Designing a minibinder for a hemerythrin family protein

The target is a hemerythrin family protein from a Rhodospirillaceae bacterium.

Target sequence: MNWKNEYSVGVAKFDDDHVIILNLIDTYLTQSDSGLDLKTVRFIIDQLGDYSQSHFKAEEEYMTEIGFPRMEDHRRRHHEMLDQLTYIRDQCEKGEVSVVEVTAKFLHDWWNNHILIEDMAYKRFADSGQA

Starting binder sequence: SRRLRELKEELKRALRELRRTRDVEEFKRKLRELLEKYPAEDVGMMLFEAIKEVMPEPRIQRIANAIFFALAQGAGKEGIEEAERILERLERMQ

Predicted starting complex, target first:
Amino acid sequence: MNWKNEYSVGVAKFDDDHVIILNLIDTYLTQSDSGLDLKTVRFIIDQLGDYSQSHFKAEEEYMTEIGFPRMEDHRRRHHEMLDQLTYIRDQCEKGEVSVVEVTAKFLHDWWNNHILIEDMAYKRFADSGQA
Amino acid sequence: SRRLRELKEELKRALRELRRTRDVEEFKRKLRELLEKYPAEDVGMMLFEAIKEVMPEPRIQRIANAIFFALAQGAGKEGIEEAERILERLERMQ
Repeated sequence: MNWKNEYSVGVAKFDDDHVIILNLIDTYLTQSDSGLDLKTVRFIIDQLGDYSQSHFKAEEEYMTEIGFPRMEDHRRRHHEMLDQLTYIRDQCEKGEVSVVEVTAKFLHDWWNNHILIEDMAYKRFADSGQA
Repeated sequence: SRRLRELKEELKRALRELRRTRDVEEFKRKLRELLEKYPAEDVGMMLFEAIKEVMPEPRIQRIANAIFFALAQGAGKEGIEEAERILERLERMQ
């Protein structure tokens, strides 16, 4: 999946994080479609967890700084994703290949919606404060 | 594992040397040597981590992602050649 300017949330650091995360998900999707290796997927999930945790913390601090009114809903969505990454990691440990395979599309859909809809909301809020 | 940790340390040393000398062809040679000894997926994973540890800049991390993607497609000649093409971008960003 290639990065596009319409994915920008107006904060360069967050855009950089999003590119890394989406590329990891792309690799996971490719593994699901063409021959899943649990070692490789486990590595991807570990990296997604690390980047997501750091990224979500920074995003939440930013939303606090700008006074984004829906920050609590946004934080809840972040917690839900971190929980899902823990679940998927556990399924990798258990060798649950079929569960791990179907979860790749869930992550792809979740992250695309999160960036294009949910993160874009704080961008629009920040932009409106400048008008 | 111990074998993967050794692979990662070799890659970190090679990256530090690349950063010092800017000799991308020597790094490619070392990478090909390691690809003869280790599965391409393992090299891709350990190189991703090694780059994160040695060159943490976000732009370089995007390059590390691209190399990992290329090598995760398997040990095919096309994946290795793609990884090498991407490595030349890394030199320009040091």

All structures and outcomes here are a structural model's predictions, plausible but never checked by measurement.

Candidate 1. Problem: The starting binder is the initial working design. How does it fare with E41F in helix 3 and N65E in helix 4? Solution: The candidate underperforms badly in silico. Binder E41 only grazes target T40, while N65 rests against target I20 and N23. With both edits, the model finds no reliable placement for the binder. A charge beside the nonpolar I20 may be costly, but the new phenylalanine could also be responsible.

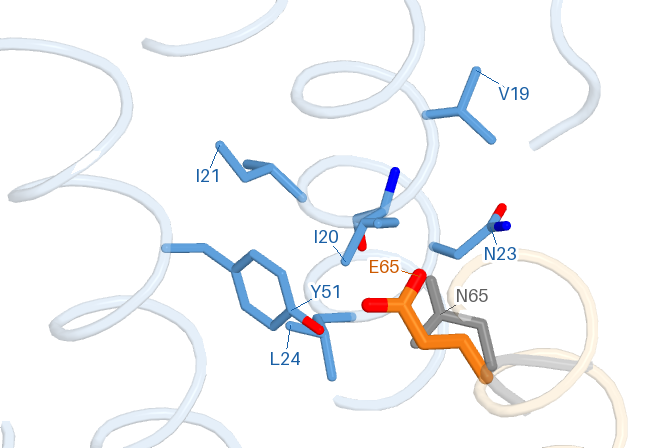
N65E is laid onto the earlier pose near target I20 and N23, with the old side chain gray, the new one orange and target residues blue. Only one of the repeated predictions is pictured each time, with dashes for its possible hydrogen bonds; a bond that most other predictions lack is treated as absent in the text.

Candidate 2. Problem: What follows from M45Y in helix 3 together with Q61N in helix 4? Solution: Performance in silico falls far below the working design's. Binder M45 lies against target K39 and F43, and Q61 hydrogen bonds to target Y51. The edited binder has no dependable pose. Tyrosine may fit poorly where flexible methionine sits, or the shorter asparagine may fail to reach Y51.

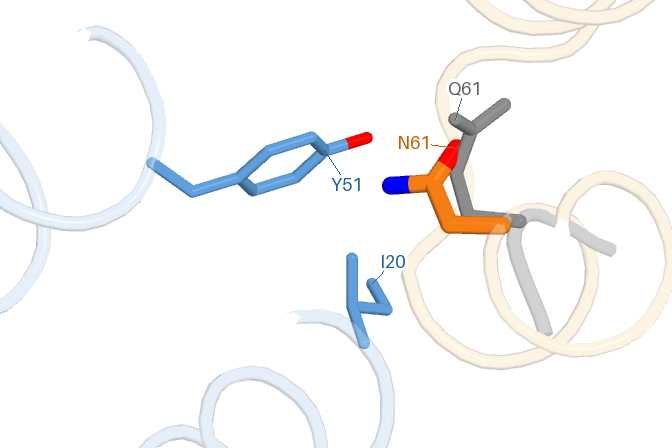
Q61N is laid onto the earlier pose beside target I20 and Y51.

Candidate 3. Problem: How does P58R, in helix 4, compare with the working design? Solution: The two are about level in silico, and the edit is not kept. Binder P58 touches target D16, whereas R58 hydrogen bonds to the backbone of target M1. The binder also sits in a different pose, so this is more than a simple trade of contacts.

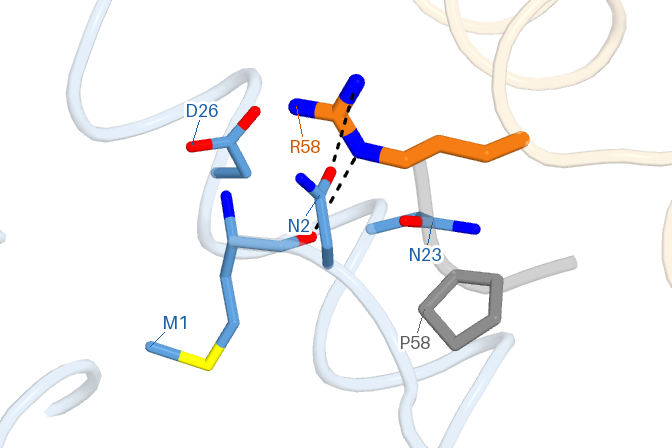
P58R is shown with the old binder laid onto the new pose, near target M1, N2, N23 and D26.

Candidate 4. Problem: What does Q61Y do on its own? Solution: It underperforms by a wide margin in silico. The hydrogen bond from binder Q61 to target Y51 gives way to a complex the model cannot settle. Tyrosine can also hydrogen bond, but its rigid ring probably cannot put a polar group where glutamine's amide sits.

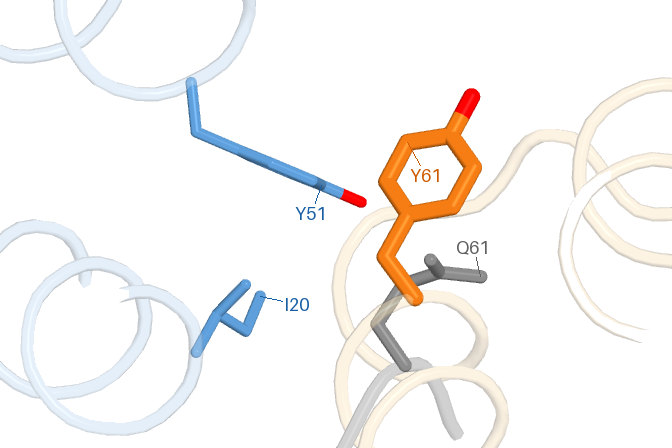
Q61Y is shown with target I20 and Y51.

Candidate 5. Problem: Suppose D42Y in helix 3 is paired with F68Y in helix 4. What happens? Solution: In silico, the pair greatly underperforms. Binder D42 forms a salt bridge with target K39, and F68 nestles among target L24, T27, F43 and I44. No trustworthy pose emerges after the edits. Removing the charge or adding a hydroxyl to a largely nonpolar pocket could each explain the loss.

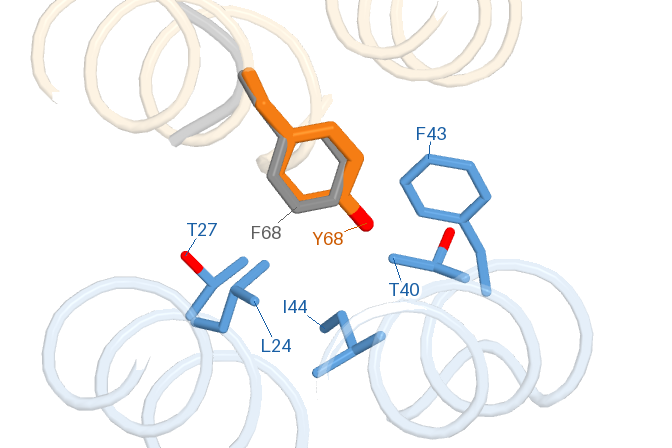
F68Y is laid onto the earlier pose among target L24, T27, T40, F43 and I44.

Candidate 6. Problem: What is the effect of enlarging a helix 4 ring with F69W? Solution: The candidate underperforms in silico. Binder F69 leans on target D26 and T27, while W69 keeps only the contact with T27. These neighbors are polar, so extra aromatic bulk seems to offer them little.

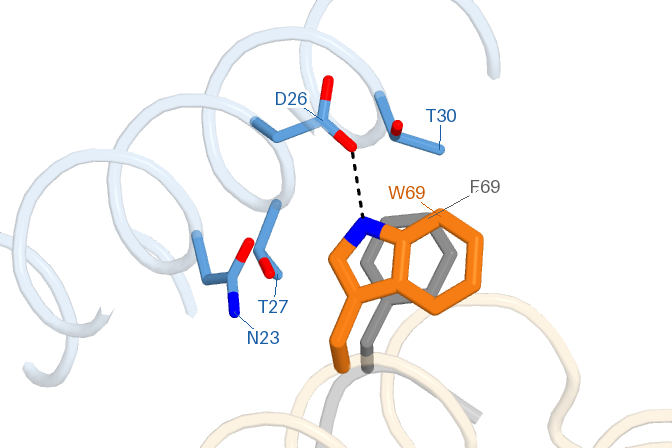
F69W is shown with target N23, D26, T27 and T30.

Candidate 7. Problem: How do the adjacent helix 3 edits F48W and E49S fare? Solution: They underperform severely in silico. Binder F48 lies against target F43, Q47 and Y51, and E49 also touches F43. The candidate's placement is uncertain. Tryptophan may crowd the site and serine may leave F43 less covered, but the effects cannot be separated.

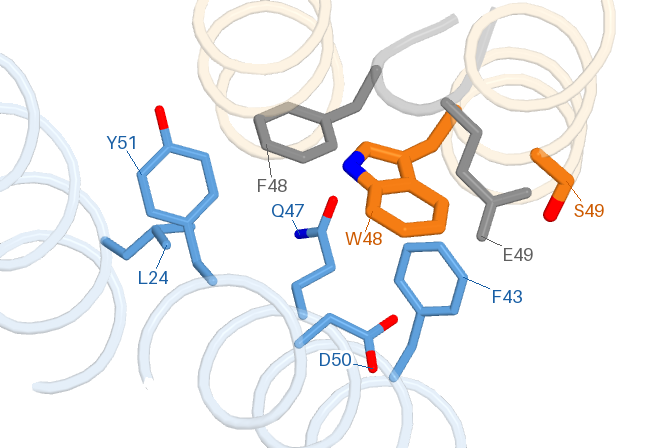
F48W and E49S are shown with target L24, F43, Q47, D50 and Y51.

Candidate 8. Problem: Where does the combination of M45E and N65I stand? Solution: It stands far behind the working design in silico. Binder M45 meets target K39 and F43, and N65 meets target I20 and N23, but the edited binder docks nowhere convincingly. Isoleucine adds a branch close to the backbone and glutamate adds a charge; this result alone cannot say which matters.

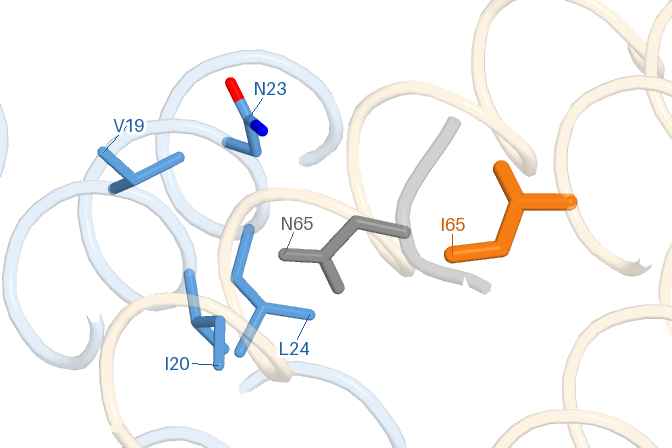
N65I is laid onto the earlier pose near target V19, I20, N23 and L24.

Candidate 9. Problem: And M45E by itself? Solution: This too underperforms heavily in silico. Glutamate might seem a good partner for target K39, yet no reliable pose remains. Methionine's flexible, nonpolar chain probably suits the ring of target F43 and the hydrocarbon stem of K39 better. Since M45E is enough to cause such a drop, candidate 8 says little about N65I.

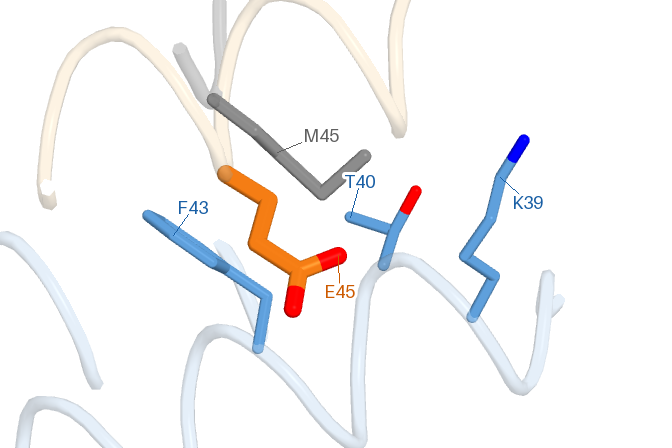
M45E is laid onto the earlier pose beside target K39, T40 and F43.

Candidate 10. Problem: What comes of F48L in helix 3 with Q73E in helix 4? Solution: The result is marked underperformance in silico. Binder F48 covers target F43, Q47 and Y51, whereas Q73 merely brushes target T30. The model cannot place the candidate with any assurance. Losing the ring is the likelier cause, though the added charge is not ruled out.

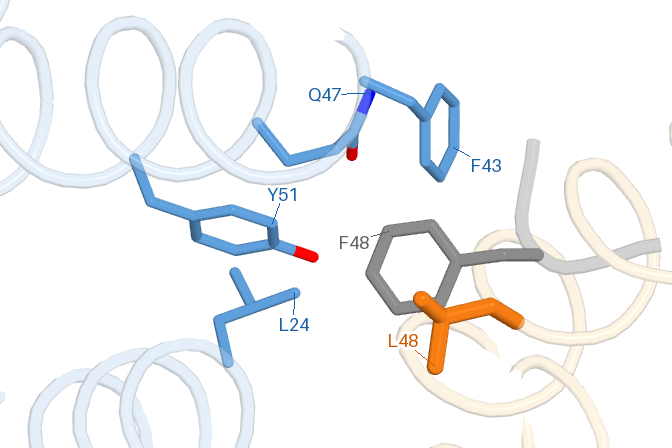
F48L is shown with target L24, F43, Q47 and Y51.

Candidate 11. Problem: How does the single edit F48T compare? Solution: The working design outperforms it by far in silico. With binder F48's ring gone from target F43, Q47 and Y51, the pose becomes unreliable. Small, polar threonine presumably cannot fill that space. Together with the tryptophan and leucine candidates, this suggests a site suited to phenylalanine's size and shape.

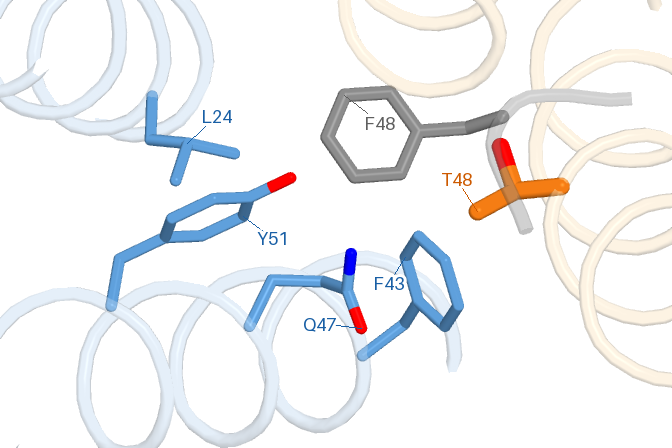
F48T is shown with target L24, F43, Q47 and Y51.

Candidate 12. Problem: What happens when helix 4 carries both R62S and A72E? Solution: The candidate underperforms sharply in silico. Binder R62 makes a salt bridge with target D16 and touches V19, while A72 has a backbone hydrogen bond with target Q31. No clear docking survives the edits. Serine cannot replace arginine's charge or reach, and glutamate may crowd the approach to Q31; either could be responsible.

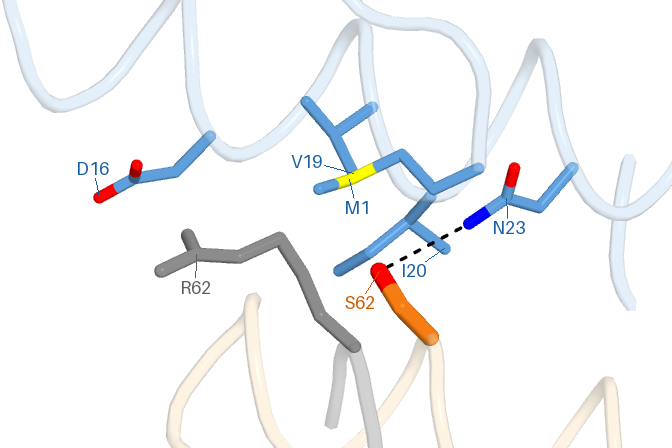
R62S is shown with target M1, D16, V19, I20 and N23.

Candidate 13. Problem: How does the binder respond to M45R plus R62P? Solution: It underperforms drastically in silico. The original residues contact target K39 and F43 from binder position 45, and target D16 and V19 from position 62. Their replacements yield no credible pose. Arginine may repel K39, while proline removes the partner for D16 and could distort helix 4.

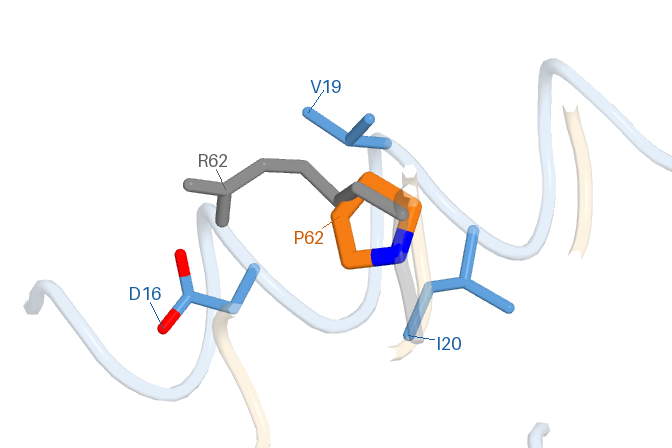
R62P is laid onto the earlier pose near target D16, V19 and I20.

Candidate 14. Problem: What if F48L is combined with P58Y? Solution: In silico, this candidate trails the working design by a long way. Binder F48 sits against target F43, Q47 and Y51, and P58 against target D16, but the new complex is poorly defined. F48L, shared with candidate 10, is a natural suspect, although it is never tested alone.

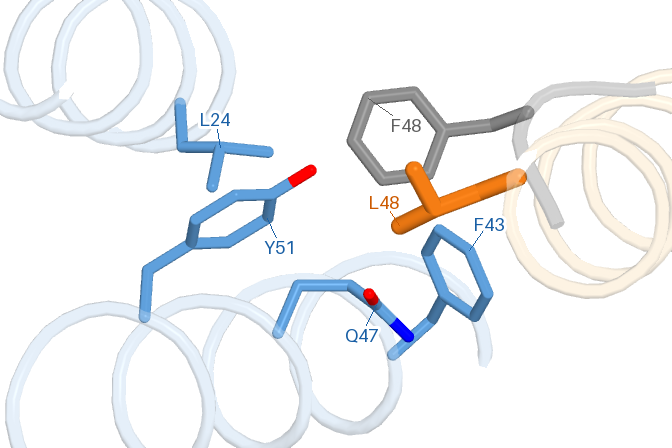
F48L is laid onto the earlier pose among target L24, F43, Q47 and Y51.

Candidate 15. Problem: What does N65A do in helix 4? Solution: It outperforms by a wide margin in silico and becomes the working design. Binder A65 touches target I20 and N23, just as asparagine does, and binder R62 gains close packing against target D16. The contacts change too little to explain so large a gain. Alanine favors helices, and its small methyl group may fit beside I20 without burying a polar group. That would also be consistent with the glutamate and isoleucine candidates.

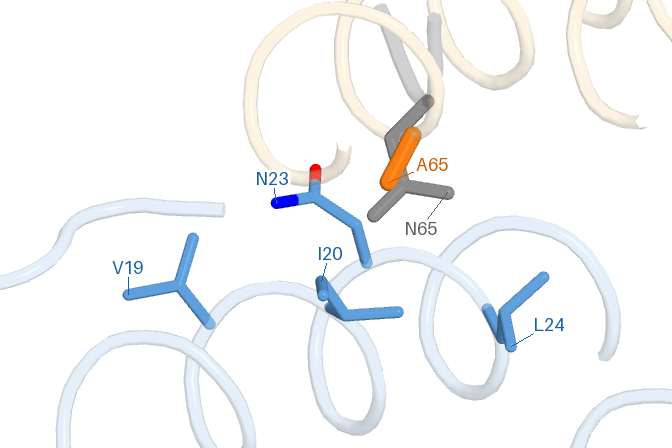
N65A is shown with target V19, I20, N23 and L24.

Candidate 16. Problem: With N65A carried forward, what is the effect of K52L in helix 3? Solution: The edit underperforms greatly in silico. Binder K52 hydrogen bonds to target Q47, and with leucine there the model finds no secure arrangement. Leucine's side chain cannot donate that bond, and it also lacks a positive charge to complement the nearby target D50.

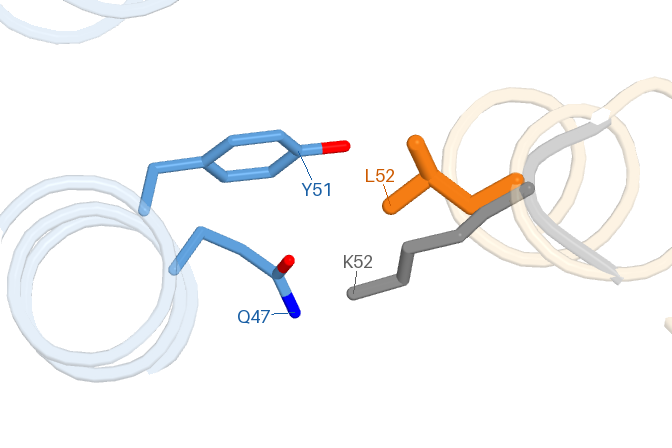
K52L is laid onto the earlier pose beside target Q47 and Y51.

Candidate 17. Problem: How does the working design fare with D42G and F69Q? Solution: Large underperformance follows in silico. Binder D42 pairs with target K39, and F69 rests on target D26 and T27; the candidate has no dependable pose. Glycine removes the salt bridge and may loosen helix 3, so the drop need not mean that position 69 rejects polar residues.

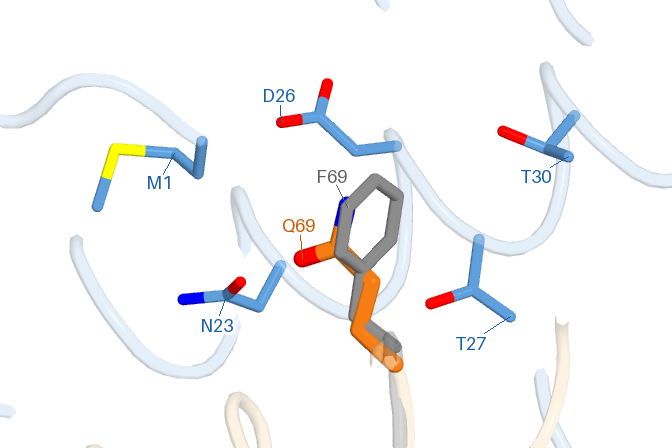
F69Q is laid onto the earlier pose near target N23, D26, T27 and T30.

Candidate 18. Problem: What results from E41R in helix 3 with F69N in helix 4? Solution: The pair outperforms the working design in silico, and both edits are kept. Where binder E41 scarcely reaches target T40, R41 hydrogen bonds to target Q31 and lies against D37, an acidic loop residue. N69 replaces the ring's packing against target D26 and T27 with hydrogen bonds to both. Binder K52 also gains contact with target Y51. Each edit appears to suit its polar surroundings, but neither is tested alone, so the credit cannot be assigned.

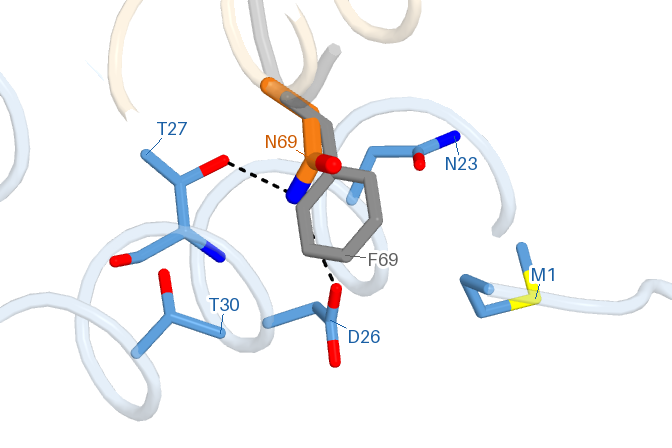
F69N is shown with target N23, D26, T27 and T30.

The best design overall is candidate 18, which carries E41R, N65A and F69N. It far outperforms the starting binder in silico, and its interface is predicted with confidence.

Final binder sequence: SRRLRELKEELKRALRELRRTRDVEEFKRKLRELLEKYPARDVGMMLFEAIKEVMPEPRIQRIAAAIFNALAQGAGKEGIEEAERILERLERMQ

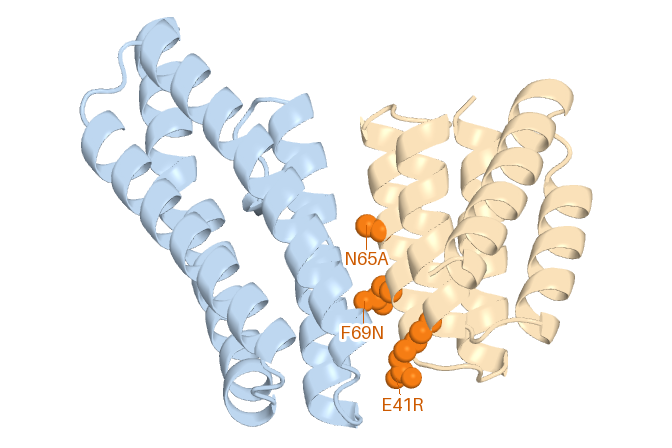
The final complex is shown with the target pale blue, the binder pale orange and the side chains that differ from the start as orange spheres.

For this target, the predictions favor a nonpolar center supplied by binder helices 3 and 4. Phenylalanine at position 48 covers target L24, F43, Q47 and Y51, and another at 68 sits among target L24, T27, F43 and I44. Flexible methionine at 45 lies against target K39 and F43. Position 65, facing target I20, does best with small alanine, the clearest gain from a single edit.

Around that center, the predictions favor polar side chains matched in charge and reach. Binder D42 pairs with target K39, and binder R62 with target D16. Binder K52 hydrogen bonds to target Q47, and binder Q61 to target Y51. Arginine at 41, reaching target Q31 and D37, and asparagine at 69, bonding to target D26 and T27, are supported as a pair.

The single edits argue against glutamate at binder position 45, threonine at 48, leucine at 52, tyrosine at 61 and tryptophan at 69. Edits at 42, 62 and 68 appear only in combinations that underperform, so keeping those residues is prudent, although their individual effects on predicted binding remain unresolved.